Reading a nanobody interface on a PepSY domain

A lysine projects from a helix of our target, a PepSY domain-containing protein from Alphaproteobacteria, and forms the starting nanobody's only salt bridge with it. Around this lysine lie hydrophobic side chains, loops and strands. All structures and binding effects here are computed, and none is measured.

Target sequence: MKTPLIIATLIATFAPAAAFATDDCPSVPRDQWLSVAAITAKAEKLGYKVRKVEVDDGCLEAYATDKAGKRVEIYFHPGTGNVVKVKADD

Starting nanobody: QVQLQESGGGLVQPGGSLRLSCAASGSIGVALTAGWYRQTPGNQRELVATISLPGDTKYADSLKGRFTISRENAENTVYLQMNSLKPEDTAIYYCKYEIEGYYGPPKSYWGQGTQVTVSS

Predicted starting complex, target first:
Amino acid sequence: MKTPLIIATLIATFAPAAAFATDDCPSVPRDQWLSVAAITAKAEKLGYKVRKVEVDDGCLEAYATDKAGKRVEIYFHPGTGNVVKVKADD
Amino acid sequence: QVQLQESGGGLVQPGGSLRLSCAASGSIGVALTAGWYRQTPGNQRELVATISLPGDTKYADSLKGRFTISRENAENTVYLQMNSLKPEDTAIYYCKYEIEGYYGPPKSYWGQGTQVTVSS
């Protein structure tokens, strides 16, 4: 392995590595991105308490609290709103 | 190609405990809901427990208090802790993941099942 930092050049075709890093989000044109409000609403509908949503290099990232009260970072595909990954927010 | 792999089944005496694990291989995205079901010969699969991505759980009424479902999102893994096992818990246990579809409804994936046998 590896770490998470493979500095990729741009290009529409992205072949994701097996690692679960921020580059798991495909390159989506910004005019096709869902809004922060839409992502906040989806995260809340899933059952999270959302503190904020940010753009993070190809993903929309929600900082939230799960049902156990644990802080997490939820990475959303910016075009579809699908959850890409959930990781602990330490 | 997605495969779900159960482990932790086996033979146990009444009153014993087992912990089942289910892990997804391959790159499939995150399960919005995962769960355990069980089946005896000649019967439909019945719900044992489900757990949502943020941690909401649901249990079959008859099993409440004896079984605990949990998940580890970093590993995309789901567990079922089974305590105070009874002979009527004997069944094949299946894990099920529901994964978001890219442009369609969520898809369900099932494991191959692991046998749990509780015998005196």

Numbering runs sequentially along each chain, without an antibody scheme, and substitutions always belong to the binder. At the start, V30 in CDR1 rests on target V83. In CDR2, L53 touches target V83 and V86, while P54 nestles against target L46, G47, Y48 and K67. In CDR3, E100 pairs with the lysine, target K42; Y102 and Y103 lie against target T80, and Y102 also reaches target H77. This design is our first running best.

Following V30S/P54H, the complex shows greatly impaired predicted binding. V30 gives up a hydrophobic side chain facing target V83, and a larger, polar ring replaces P54, whose backbone hydrogen-bonds to target K67. Either could be costly, but no reliable pose emerges to tell us which.

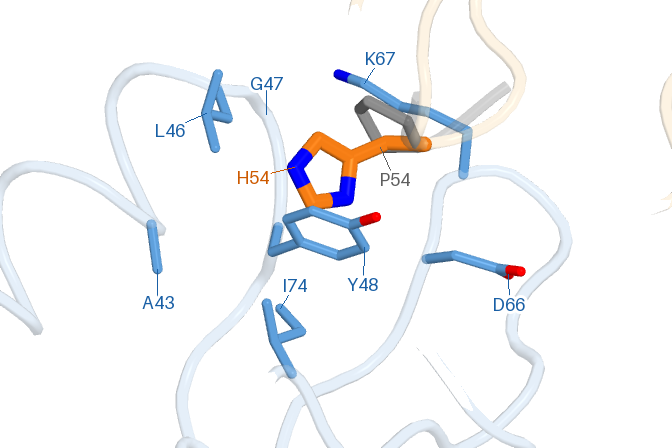
P54H is overlaid on the earlier pose near target L46, Y48 and K67, with the old side chain gray, the new one orange and target residues blue. These views use one predicted model apiece and draw its polar contacts as dashes; the text counts only contacts that most of the models share.

So here's the deal with the S52T/K107Q variant: it is predicted to bind better. Neither position, in CDR2 and CDR3 respectively, holds a steady target contact before or after, so contacts do not explain the gain. This candidate becomes the running best.

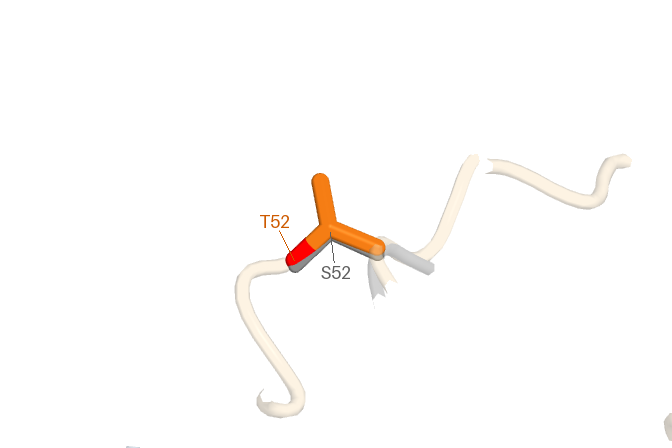
S52T is shown, with no target residue near enough to draw.

By the model's reckoning, P54G/Y102A/G104I is a much weaker binder than the running best, and its placement is uncertain. It removes the proline ring from target G47, Y48 and K67, trims a tyrosine that now only grazes target T80 and N82, and adds bulk at a CDR3 glycine with no steady contact. We cannot separate these effects.

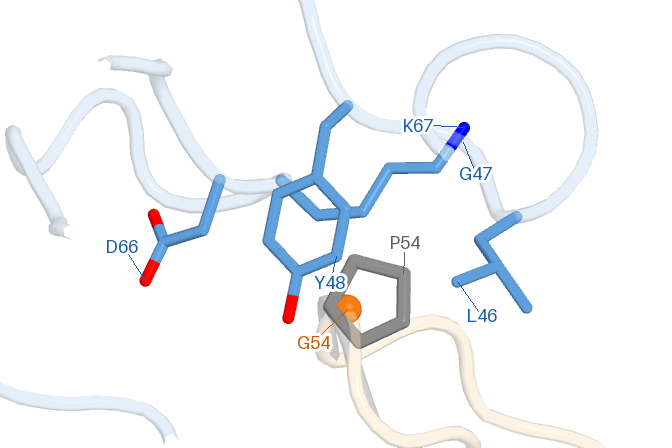
P54G is overlaid on the earlier pose beside target G47, Y48 and K67.

The T52S/Y102A/G104T variant's affinity probably sinks far below the running best. The backbones of A102 and T104 gain hydrogen bonds to target T80 and N82 respectively, and position 52 remains out of contact. However, binder L32 loses its packing on target L46, and L53 its packing on target V83. The new bonds apparently fail to repay that lost hydrophobic contact.

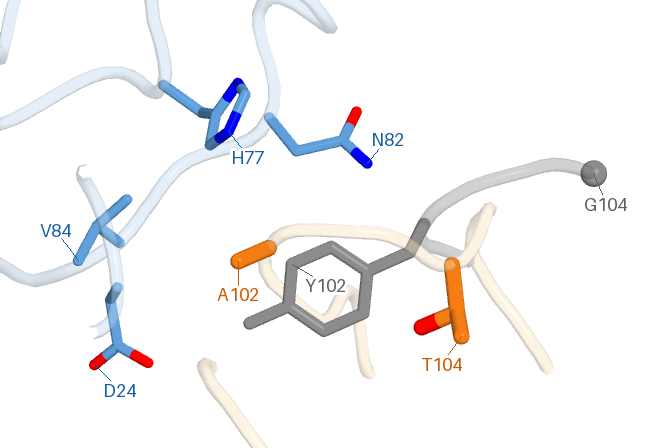
Y102A/G104T appears near target H77 and N82, with the old binder overlaid on the new pose.

Following P54G/Y102A, computed binding is again severely impaired, with no dependable pose. Position 104 stays glycine here, so giving up the proline's packing and the tyrosine's light touch is enough to do harm in this background.

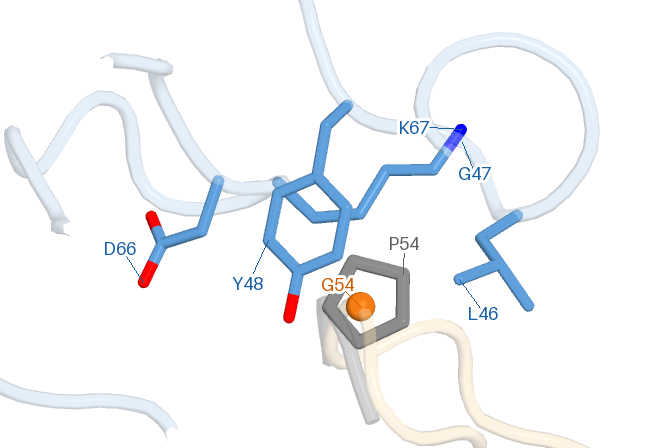
P54G is set on the earlier pose among target L46, G47, Y48 and K67.

With P54G/Y102A/Y103L, the prediction is much better binding. G54 forms backbone-to-backbone hydrogen bonds with target L46 and K67, where proline bonds only to K67. Glycine has the amide hydrogen that proline lacks, which may allow the extra bond. Binder T52 now packs against target L46 and hydrogen-bonds to its backbone, while A102 just brushes target N82.

Only Y103L distinguishes this candidate from the previous one, so it accounts for the reversal in this background. Yet neither Y103 in the running best nor the new leucine steadily contacts the target, which suggests an indirect effect, perhaps on the shape of CDR3. All three substitutions are carried forward.

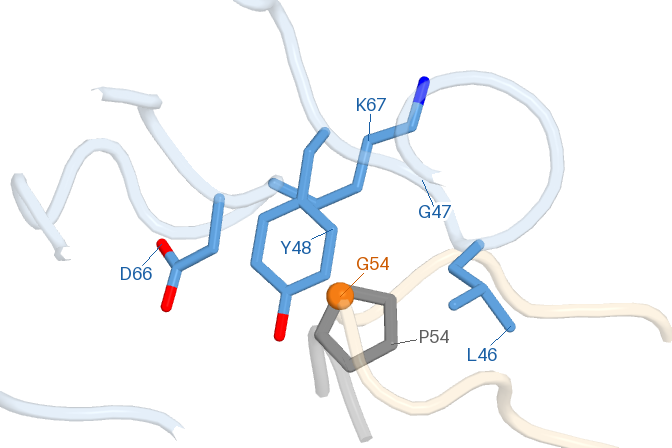
P54G is shown beside target L46, G47, Y48 and K67.

The model rates T33I/G101A/G104I a stronger binder than the running best. Position 33 in CDR1 remains away from the target, and A101 keeps the backbone hydrogen bond to target N82. I104 adds another backbone bond to N82, and A102 now packs on target H77. Replacing two flexible glycines may steady CDR3, though no single substitution can take the credit. This is the new running best. Notice that it contains P54G, Y102A and G104I, which fared badly in an earlier background.

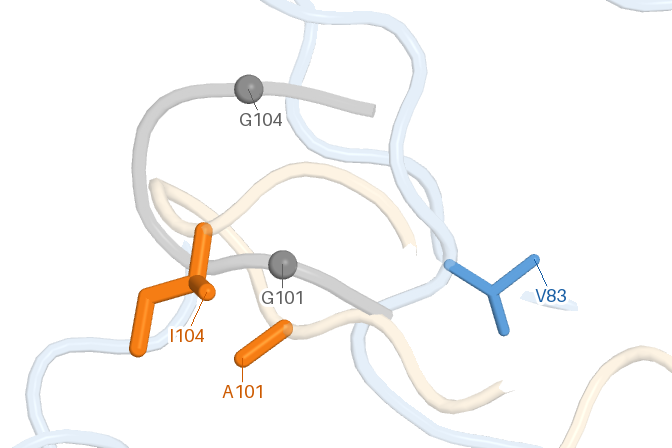
G101A/G104I appears with target V83, the old binder overlaid on the new pose.

The S27F/D56Q/I104T variant's affinity probably stays level with the running best. Position 27 in CDR1 makes no steady contact either way. Q56 leans on target K67 as aspartate does, suggesting that the negative charge is dispensable. T104 keeps the bond to target N82, as we might expect of a backbone interaction. The running best stands.

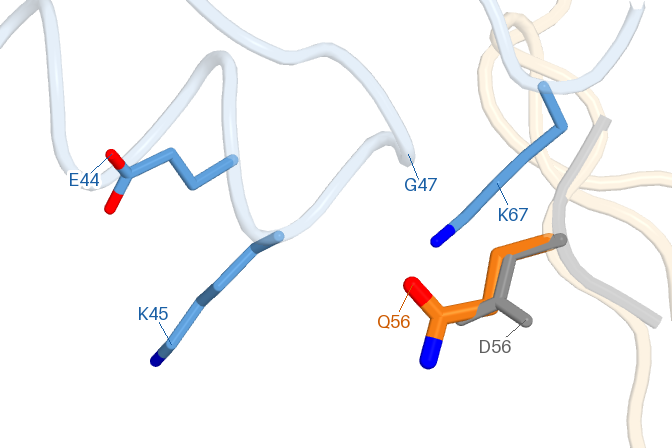
D56Q is shown near target K45, G47 and K67.

Following T52Y/P105Q, predicted binding falls sharply and the pose cannot be trusted. Tyrosine probably cannot reproduce the short reach with which T52 both packs and hydrogen-bonds at target L46. P105 only skims target N82, but losing its ring could also loosen CDR3.

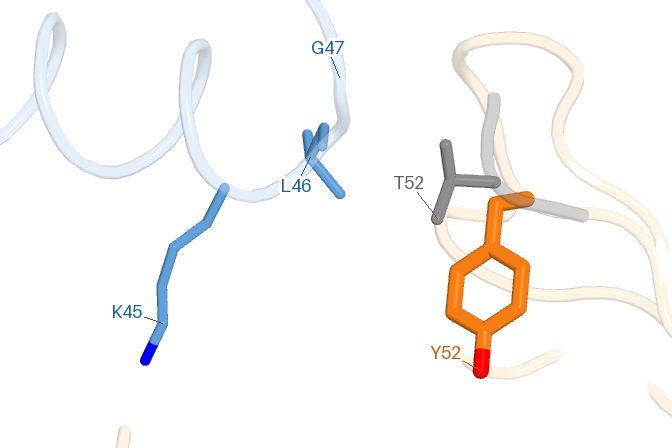
T52Y is shown beside target K45, L46 and G47.

Here's the deal with T52S/A101G: it is expected to bind far worse. Each substitution removes just one methyl group. S52 keeps a hydroxyl yet loses both the packing and the hydrogen bond at target L46. G101 still bonds to target N82, but the pose shifts, and A102 loses its contacts with target H77, T80 and N82. Either methyl, or both, may help hold the loops in register.

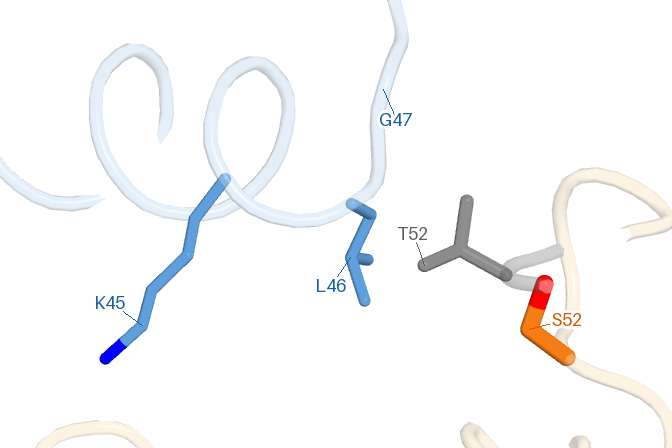
T52S is shown next to target K45, L46 and G47.

By the model's reckoning, I28P/G54M binds much more weakly than the running best, with no credible pose. I28 has no steady target contact, though proline could distort CDR1. Methionine may crowd the spot where G54 bonds to the backbones of target L46 and K67. Since proline fits here in earlier designs, the difficulty may be the size or shape of the side chain.

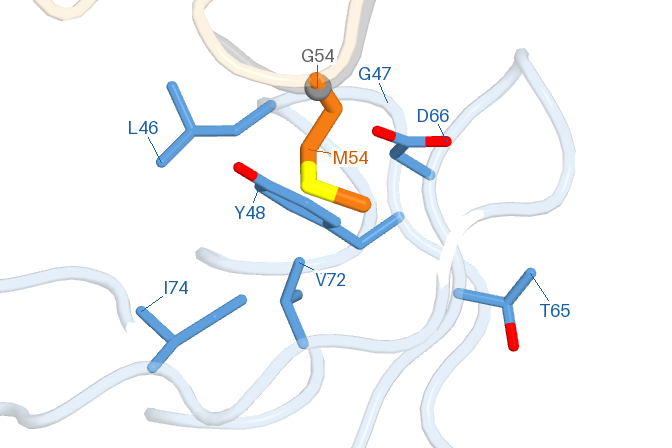
G54M is overlaid on the earlier pose near target L46, Y48 and D66.

For V30W/T52A, affinity probably drops well below the running best, and the binder finds no settled position. Tryptophan may be too large for valine's place against target V83, while alanine lacks the hydroxyl that T52 offers to the backbone of target L46.

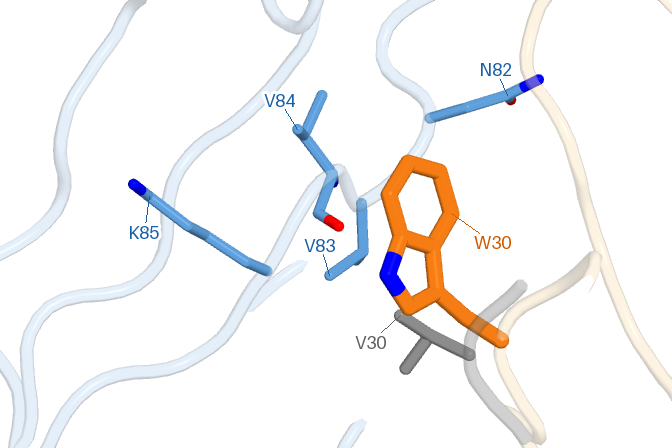
V30W is overlaid on the earlier pose beside target N82, V83, V84 and K85.

Following T52D/L53V, the modelled complex shows heavily impaired binding and an unreliable pose. Aspartate brings a charge against hydrophobic target L46. In the running best, L53 packs on target Y48 and hydrogen-bonds to it through its backbone; valine could keep that bond but may be too short for the packing.

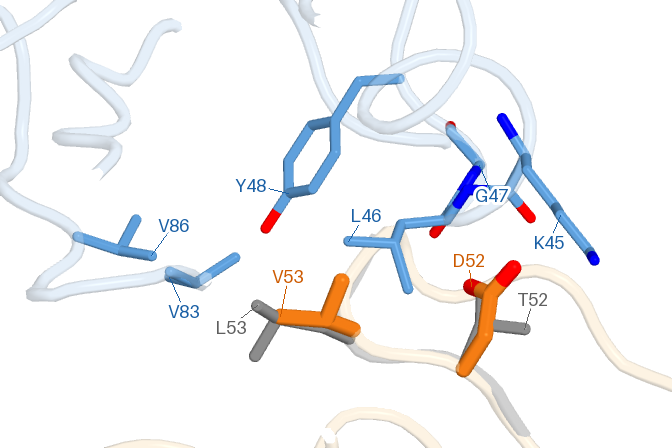
T52D/L53V is overlaid on the earlier pose near target L46, Y48, V83 and V86.

As for G54L/G55P, it is predicted to bind far worse, again without a convincing pose. G54 hydrogen-bonds to target L46 and K67, and G55 lightly touches both. Consecutive glycines permit backbone angles that leucine, and especially proline, resist, so this CDR2 turn may no longer fit.

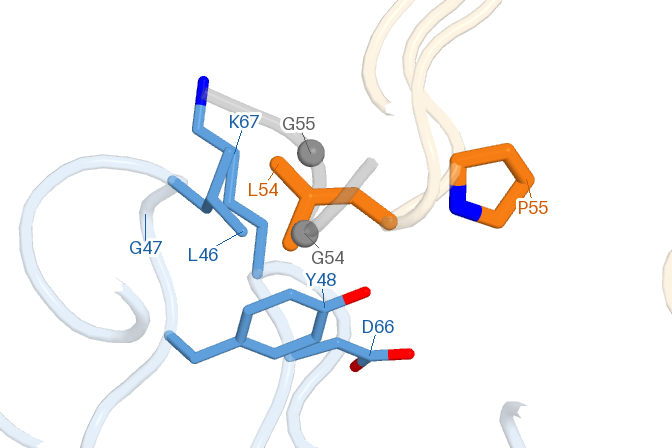
G54L/G55P is shown beside target L46, G47, Y48 and K67.

The model judges D56L/E100Y a far weaker binder than the running best. L56 still rests on target K67, and Y100 still packs on target N82. What disappears is E100's salt bridge to target K42 and its hydrogen bond to the backbone of target V83. That points to E100Y as the likelier cause, although it is not tested alone.

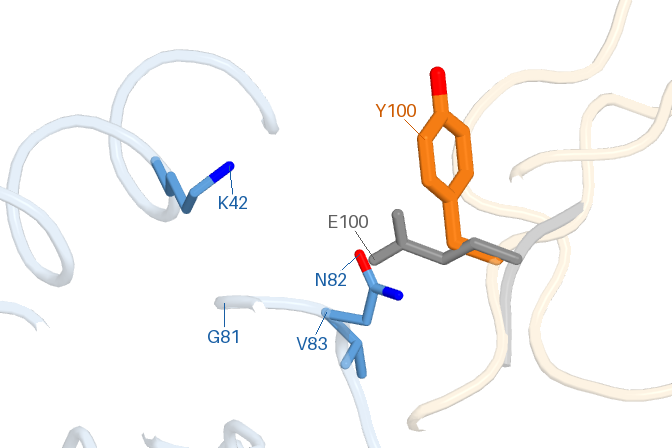
E100Y is shown among target K42, G81, N82 and V83.

The L32F/A102L/P105N variant's affinity probably falls far below the running best, and its pose is unresolved. L32 fits against target L46 and V83, while A102 touches target H77 and bonds through its backbone to T80 and N82. Larger side chains could pry either patch apart, and asparagine removes the proline's restraint near target N82.

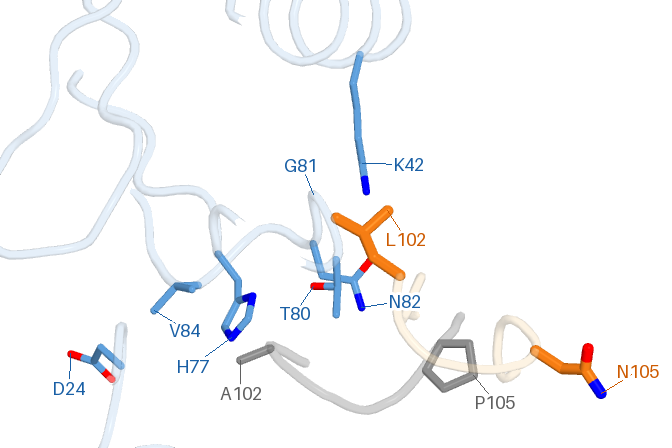
A102L/P105N is overlaid on the earlier pose near target H77, T80 and N82.

The overall best is therefore the candidate that adds T33I/G101A/G104I to S52T/K107Q and P54G/Y102A/Y103L. It is predicted to bind far better than the start, with a confidently modelled interface.

Final nanobody: QVQLQESGGGLVQPGGSLRLSCAASGSIGVALIAGWYRQTPGNQRELVATITLGGDTKYADSLKGRFTISRENAENTVYLQMNSLKPEDTAIYYCKYEIEAALIPPQSYWGQGTQVTVSS

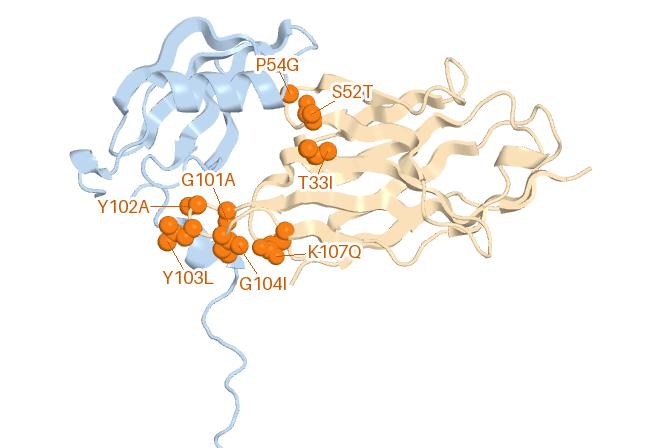
The final complex shows the target in pale blue, the binder in pale orange and side chains that differ from the start as orange spheres.

What does this target want? The predictions favor moderately sized hydrophobic side chains, V30 and L32, against target V83, with L32 also covering target L46. In CDR2 they favor T52, which both packs and hydrogen-bonds at target L46, L53 against target Y48, and glycines at 54 and 55, with G54 bonding to the target's backbone. In CDR3 they favor the acidic E100 opposite target K42, A102 and L103 against target H77, and backbone hydrogen bonds from 101, 102 and 104 to target N82. Positions 27, 56 and 104 appear more forgiving.

The predictions argue against replacing T52, removing the charge at 100, or adding bulk at 30, 32, 54 and 102, though each warning rests on combined substitutions. They also favor treating the loops together, since glycine at 54 and alanine at 102 pay off here only in the company of leucine at 103.